User: A lone arginine stands out among the glutamates and hydrophobic residues of this site on an Actinomycetes acyl carrier protein.

The target is: MGTAEHTADVPPTDHLSGLIAEVLGVSGAELAEDAGPGVHEAWTSLKHIEVVVVLEEHYGVALSSREIRGITSIAGLRELLVAKGVAS

The starting nanobody is: QVQLQESGGGLVQPGGSLRLSCAASGRTSGILRMSWFRQAPGKEREFVATARVRDGFTFYADSVQGRFTVSRDNAKNTVYLQMNSLKPEDTAVYYCAILRRDESGRYSTYWGQGTQVTVSS

Predicted structure:
């Protein structure tokens, strides 16, 4: 309960940002659309792998090496998920 | 709980090779990824390589791509890291990590104790 290493259910107001905030252990208010690995302080390389896994499980997709390396922001990730047909 | 035991670290000369192993025991259902991270003195822990359990897909940090290979023994819940063409900048404590999803749908990361790799002449 209260550990920063675990995720929890997030209200669906902004589904993607909420999932990412949960994994990073931050509030959704800290995550602008340009937040990304190496940009946001909490989005370390360790957390980036966790983000990828949680997204794959939540959306039922598998990301390629190129797609994983190409994630630089929430906006870019949202576009990727839309292109995969699992988000609008 | 999940227990992780790393082995295979040591001292090696530049250009040499090492193979790390990490065995997972205990509650091993729901393991999604088995991964390697490393931490050099005075630096943050950084991602090295991961294997996705479901289909064996592998992914590597740019700094090790082409030199390191992650693999799994499906029957033994064991992940390996074959490290070739080692450089002094690969010197670090190497940690095994697993990401597991429990029956409640919660995600947890479990860490081993680490194994020292030192690349020096």

How do they meet?

Model: Every structure and outcome here is a computed prediction, with no laboratory measurement behind it. Numbering runs sequentially along each chain, without an antibody scheme.

The target's arginine, Arg69, pairs with binder Asp62, while binder Arg33 and Arg52 form salt bridges with target Glu56. Aromatic and leucine side chains cover a mostly helical target surface that includes Leu46, Ile49, Val53 and Ile68.

User: Binder Arg54, in CDR2, grazes target Val61 and Ala62. How does R54V alter recognition?

Model: Predicted recognition worsens, so the starting nanobody remains the working design. No reliable pose emerges, and such faint original contacts do not explain the loss.

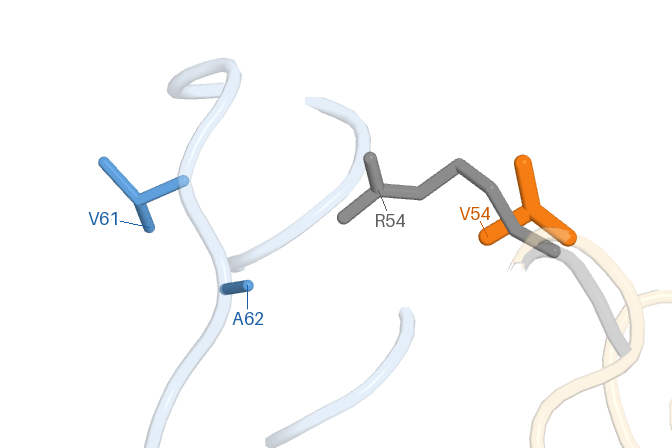
R54V beside target Val61 and Ala62, with the old side chain gray, the new one orange and target residues blue. Dashes in these pictures mark polar contacts in a single prediction; the text counts only contacts that most of the models share.

User: Binder Tyr107, in CDR3, rests against target Thr7, Val54 and Glu57. Does Y107N impair binding?

Model: Yes, predicted binding is severely impaired, and the binder cannot be placed with confidence. Small, polar asparagine probably cannot cover the surface that the ring does.

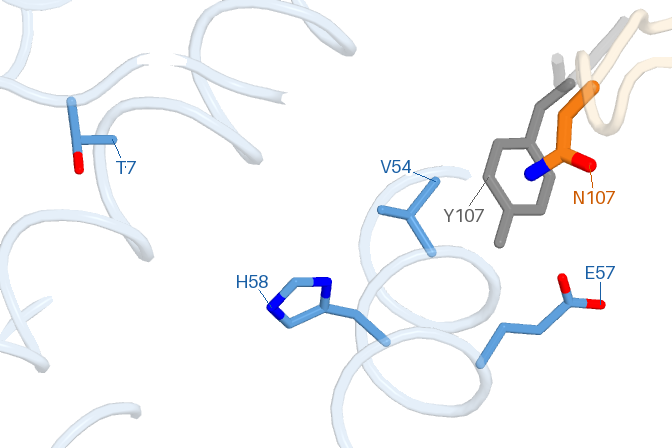
Y107N with target Thr7, Val54, Glu57 and His58.

User: Binder Ser108, next along, only brushes target His6. Is the S108G design a poorer binder?

Model: No, it is predicted to bind better and becomes the working design. Glycine makes no lasting target contact, so any benefit may come from letting CDR3 bend more freely.

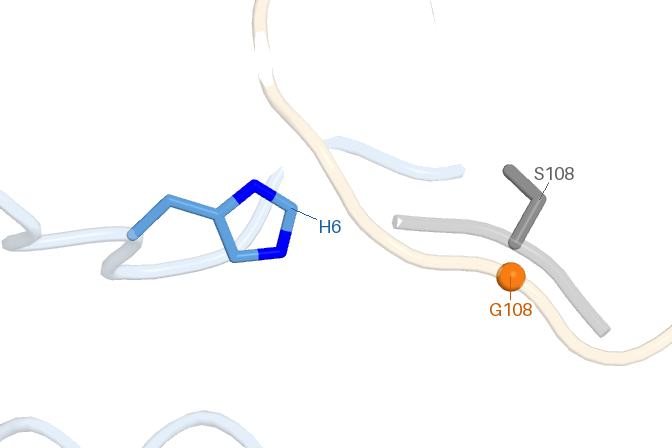
S108G near target His6.

User: Binder Arg33, in CDR1, lies against target Val53 while pairing with Glu56. True or false: R33L would outperform the working design.

Model: False, it is expected to underperform. Leucine touches target Ile49, Glu50 and Val53 in a shifted pose. Binder Arg54 picks up a salt bridge to Glu56, but binder Phe47 loses its backbone hydrogen bond to target Ser45. Position 33 seems to need a polar group that reaches Glu56.

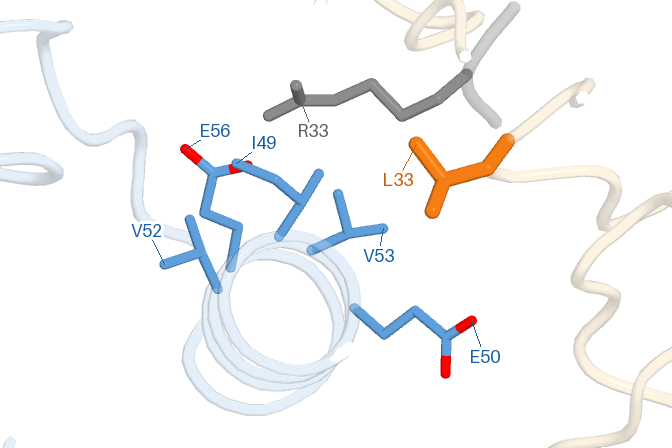
R33L with target Ile49, Glu50, Val53 and Glu56.

User: Binder Leu99, in CDR3, sits on target Glu50 and Val53, while binder Ile31 and Asp102 have no stable contacts. Will the target be bound less tightly after I31V, L99F and D102I together?

Model: No, more tightly by prediction, and all three enter the working design. Phe99 keeps leucine's contacts and adds target Ile49, while Val31 and Ile102 remain unengaged. The pose shifts, and binder Arg52 gains a hydrogen bond to the backbone of target Leu63. The ring plausibly fills the hydrophobic patch better, but no single edit can take the credit.

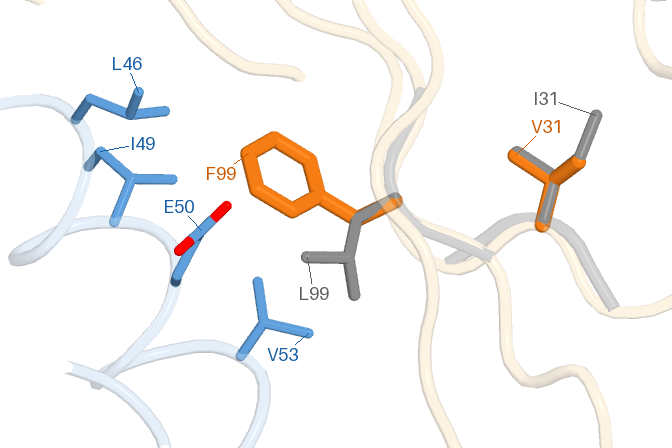
L99F and I31V, with the old binder laid onto the new pose, and target Leu46, Ile49, Glu50 and Val53.

User: Binder Leu32, in CDR1, leans on target Val53 and Glu57. What's the binding outcome of L32Y?

Model: A large predicted reduction. Tyrosine touches the same residues, but the binder shifts, losing hydrogen bonds to target Val61 and Glu50 and the contact between binder Phe57 and target Ile68. The ring is probably too bulky here.

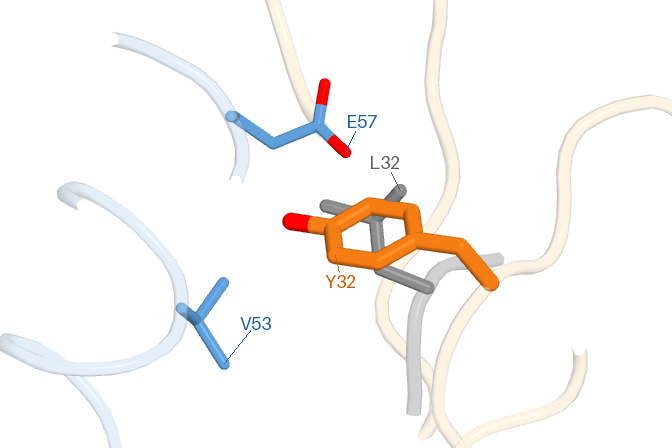
L32Y with target Val53 and Glu57.

User: Binder Ser29, also in CDR1, has no persistent target contact. How does S29R alter recognition?

Model: Modelled recognition is essentially unchanged, and the working design keeps serine. Arginine finds no steady partner either, which probably explains why its charge adds nothing.

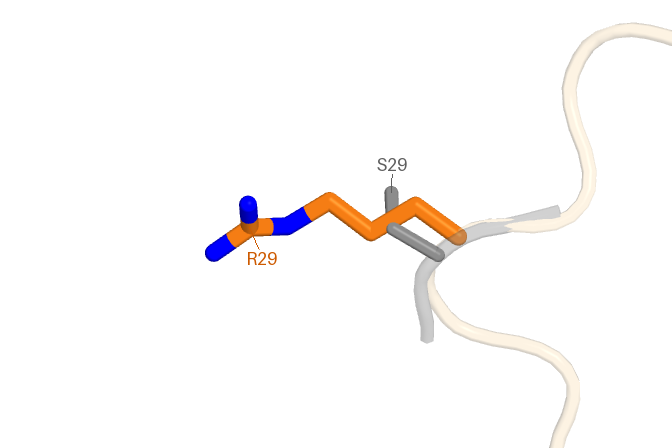
S29R, with no target residue near enough to draw.

User: Binder Arg54 now hydrogen-bonds to the backbone of target Val61. Does R54N impair binding?

Model: No, predicted binding is left about intact, though the edit is not kept. Asparagine makes no stable contact, and binder Arg52 loses its bond to target Leu63, so both backbone bonds look dispensable. Valine's earlier cost may reflect a branched side chain that suits this loop poorly, although the surrounding sequence differs.

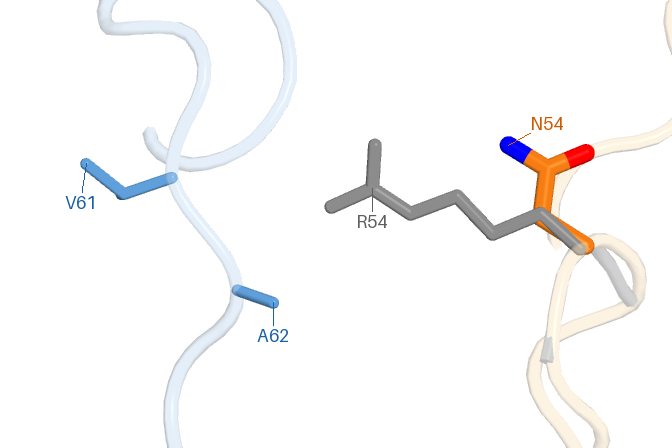
R54N beside target Val61 and Ala62.

User: Back at binder Leu32, against target Val53 and Glu57, is the L32I design a poorer binder?

Model: No, it is computed to be roughly equivalent, and leucine stays. Isoleucine holds both contacts, though binder Arg52 again lets go of target Leu63. A similarly sized aliphatic group apparently fits where tyrosine does not.

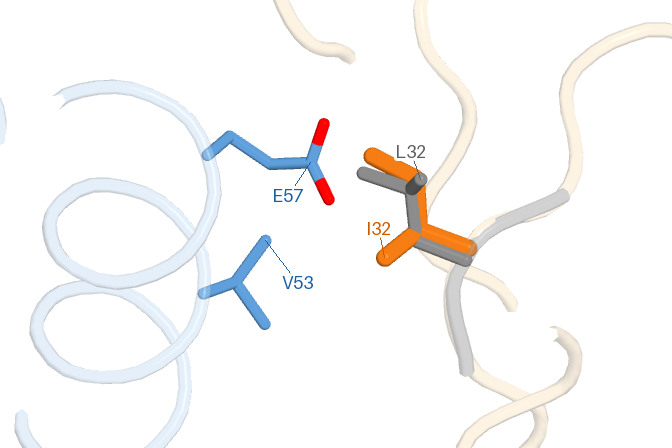
L32I with target Val53 and Glu57.

User: Binder Arg52, in CDR2, pairs with target Glu56, touches Ala62 and bonds to the Leu63 backbone. True or false: R52L would outperform the working design.

Model: False, it is predicted to fall far short, with no dependable pose. Leucine offers neither charge nor side-chain hydrogen bonds, which likely removes an anchor.

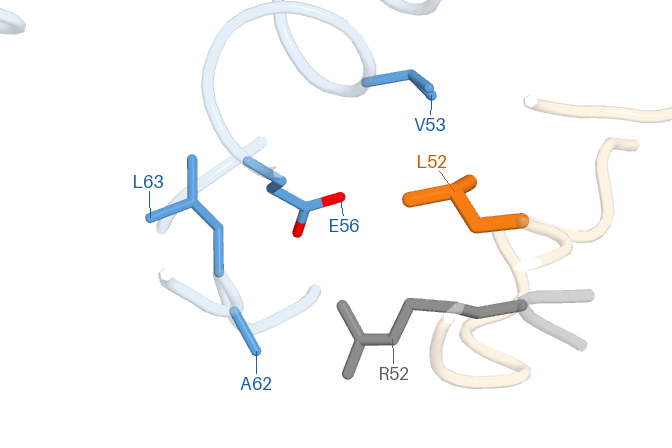
R52L with target Val53, Glu56, Ala62 and Leu63.

User: Binder Phe59, in CDR2, nestles among target Ile49, Ser65, Ile68 and Arg69. Will the target be bound less tightly after F59W?

Model: Yes, far less tightly in the prediction, and the binder's placement is uncertain. The double ring may be too large for this niche.

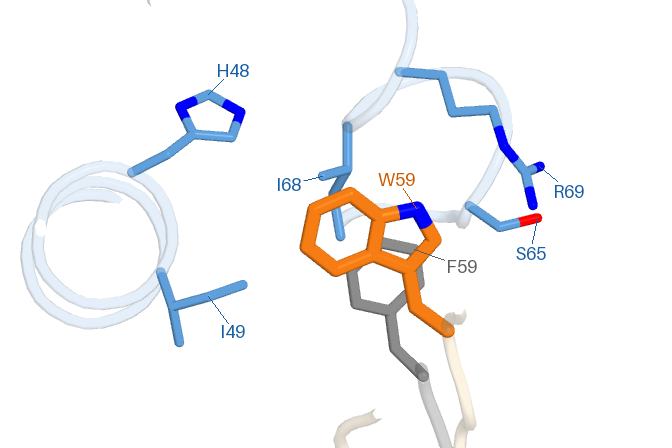
F59W with target His48, Ile49, Ser65, Ile68 and Arg69.

User: In the binder's CDR3, Arg101 forms a salt bridge with target Glu57, Ile102 has no steady partner, and Gly108 skims target Glu5. What's the outcome of R101K, I102D and G108S together?

Model: No meaningful shift in predicted binding, so the working design stands. Lysine keeps the salt bridge, Asp102 and Ser108 make no lasting contact, and binder Arg52 loses its bond to target Leu63. Two earlier edits are undone without net cost, suggesting neither is essential here, though the three effects could offset one another.

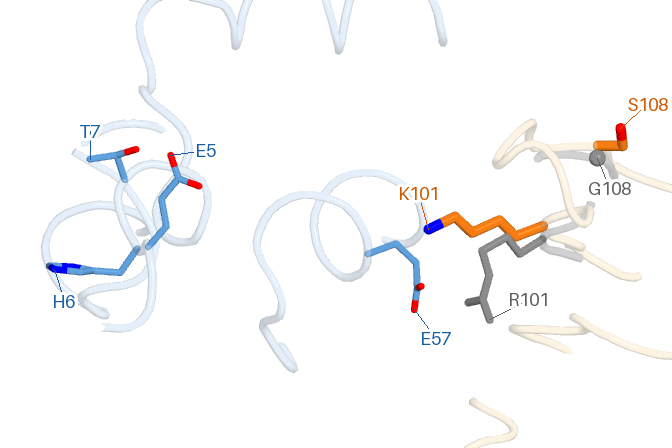
R101K and G108S with target Glu5, His6, Thr7 and Glu57.

User: Binder Arg52 holds target Glu56, Ala62 and Leu63, with binder Arg101 and Gly108 placed as before. How do R52I, R101K and G108N together alter recognition?

Model: Predicted recognition worsens sharply, leaving no trustworthy pose. Given R52L, losing Arg52 is the likeliest cause, but this design does not isolate it.

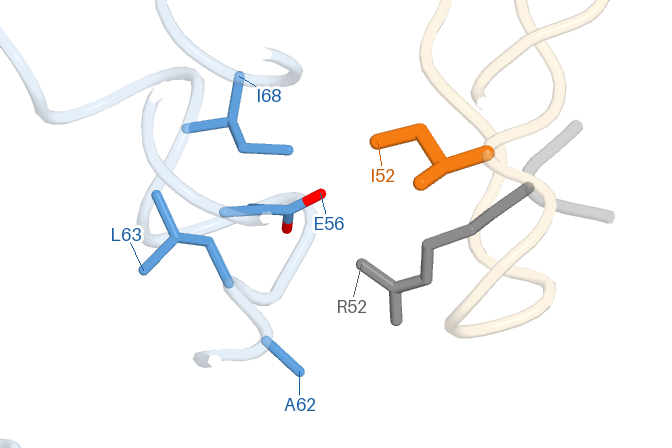
R52I with target Glu56, Ala62, Leu63 and Ile68.

User: Does R52M alone, replacing that same partner of target Glu56, impair binding?

Model: Yes, computed binding is greatly impaired, again without a settled pose. Methionine is long and flexible, so reach alone seems no substitute for arginine's charged, hydrogen-bonding tip.

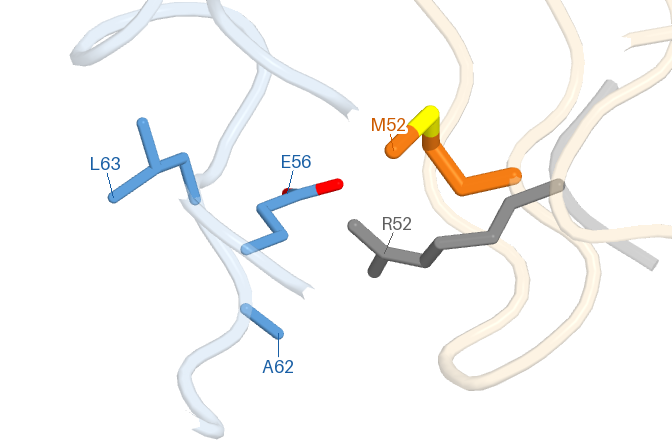
R52M with target Glu56, Ala62 and Leu63.

User: Binder Arg33 still touches target Val53 and makes the other salt bridge to Glu56. Is the R33Y design a poorer binder?

Model: No, it is predicted to be a better binder and becomes the working design. Tyrosine lies against both residues and hydrogen-bonds to Glu56, while binder Leu32 loses touch with Val53. Unlike leucine, it appears to combine packing with a polar tip for the glutamate, so charge seems unnecessary at this position.

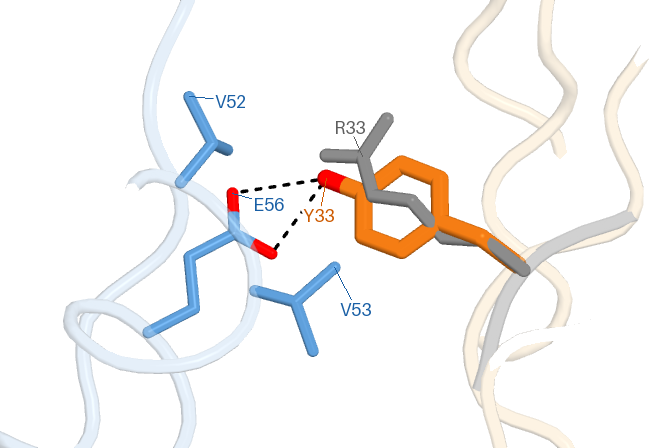
R33Y with target Val52, Val53 and Glu56.

User: Binder Phe59 contacts target Ile49, Ser65, Ile68 and Arg69. True or false: F59L would outperform the working design.

Model: False, it is expected to bind less well. Leucine keeps the other contacts but misses Ile49, probably because it is too short to span the niche.

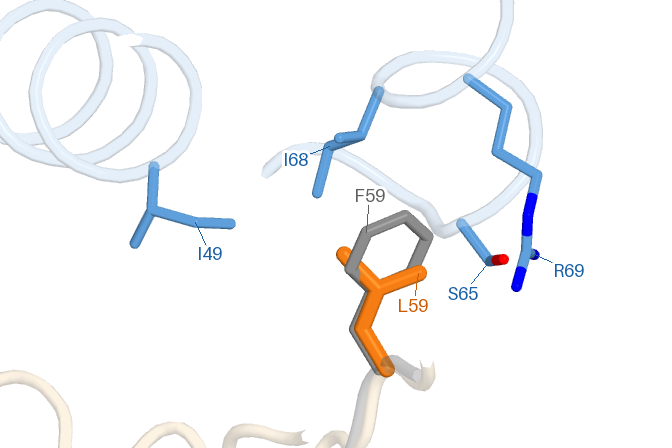
F59L with target Ile49, Ser65, Ile68 and Arg69.

User: With binder Phe59 in that same niche and Tyr33 now present, will the target be bound less tightly after F59W?

Model: Yes, modelled binding is again far weaker. Tryptophan touches target Ile49 and Ile68 but loses Ser65 and Arg69, suggesting that the larger ring cannot seat as phenylalanine does.

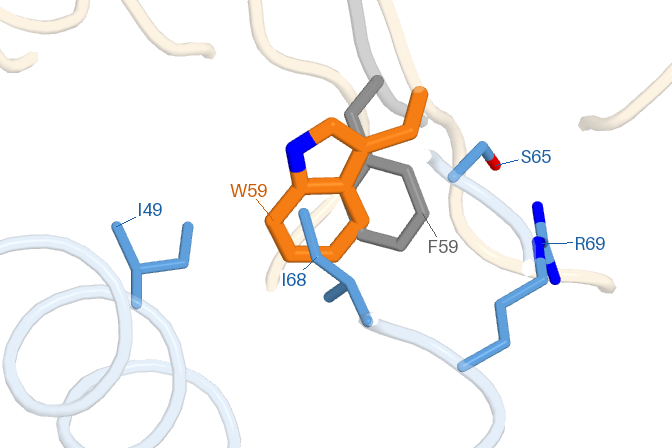
F59W with target Ile49, Ser65, Ile68 and Arg69.

User: Binder Tyr33 and Arg52 both bond to target Glu56, and binder Tyr107 rests on target Val54. What's the outcome of Y33H, R52F and Y107H together?

Model: A large reduction in predicted binding. In a shifted pose, His33 touches target Ile49 and Val53, while Phe52 spreads over Ile49, Val52, Val53, Glu56 and Ile68. His107 keeps Val54 and hydrogen-bonds to target Glu57, but binder Phe47 loses its bond to target Ser45. The added packing probably cannot replace the polar bonds to Glu56, though the edits' effects cannot be separated.

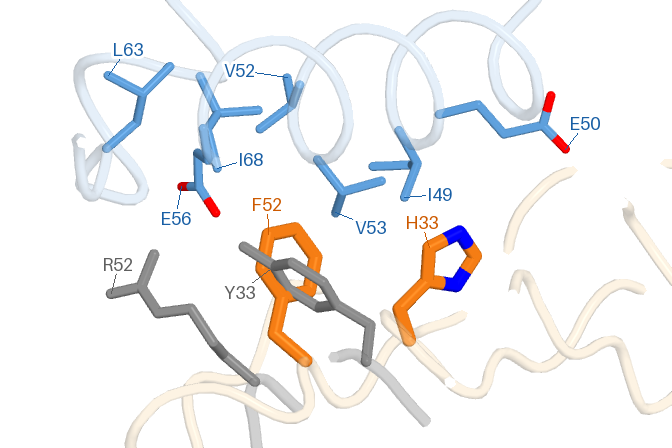
R52F and Y33H with target Ile49, Val52, Val53, Glu56 and Ile68.

User: Which design is best overall?

Model: The one carrying I31V, R33Y, L99F, D102I and S108G. It is predicted to bind far better than the start, with a confidently modelled interface.

Its sequence is: QVQLQESGGGLVQPGGSLRLSCAASGRTSGVLYMSWFRQAPGKEREFVATARVRDGFTFYADSVQGRFTVSRDNAKNTVYLQMNSLKPEDTAVYYCAIFRRIESGRYGTYWGQGTQVTVSS

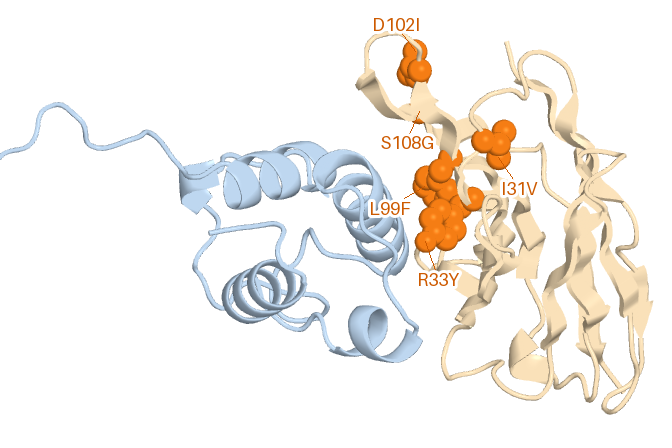
The whole final complex, with the target pale blue, the binder pale orange and side chains that differ from the start as orange spheres.

User: What does this target want from a binder?

Model: The predictions favor polar partners for target Glu56, surrounded by well-fitted hydrophobic packing. On the binder, that means arginine at 52 and a residue at 33 that both packs and hydrogen-bonds, with tyrosine the best of those tried. They favor phenylalanine at 59, leucine or isoleucine at 32, and tyrosine at 107. Phenylalanine at 99 covers target Ile49 and Val53, though its support comes from a combined edit.

The binder's framework also contributes, untested by edits: Phe37, Phe47 and Trp111 cover the patch formed by target Ser45, Leu46 and Ile49, while binder Asp62 and Gln65 hold target Arg69.

The predictions argue against hydrophobic replacements at binder position 52, leucine at 33, valine at 54, a bulky ring at 32, a small polar residue at 107, and going larger or smaller than phenylalanine at 59.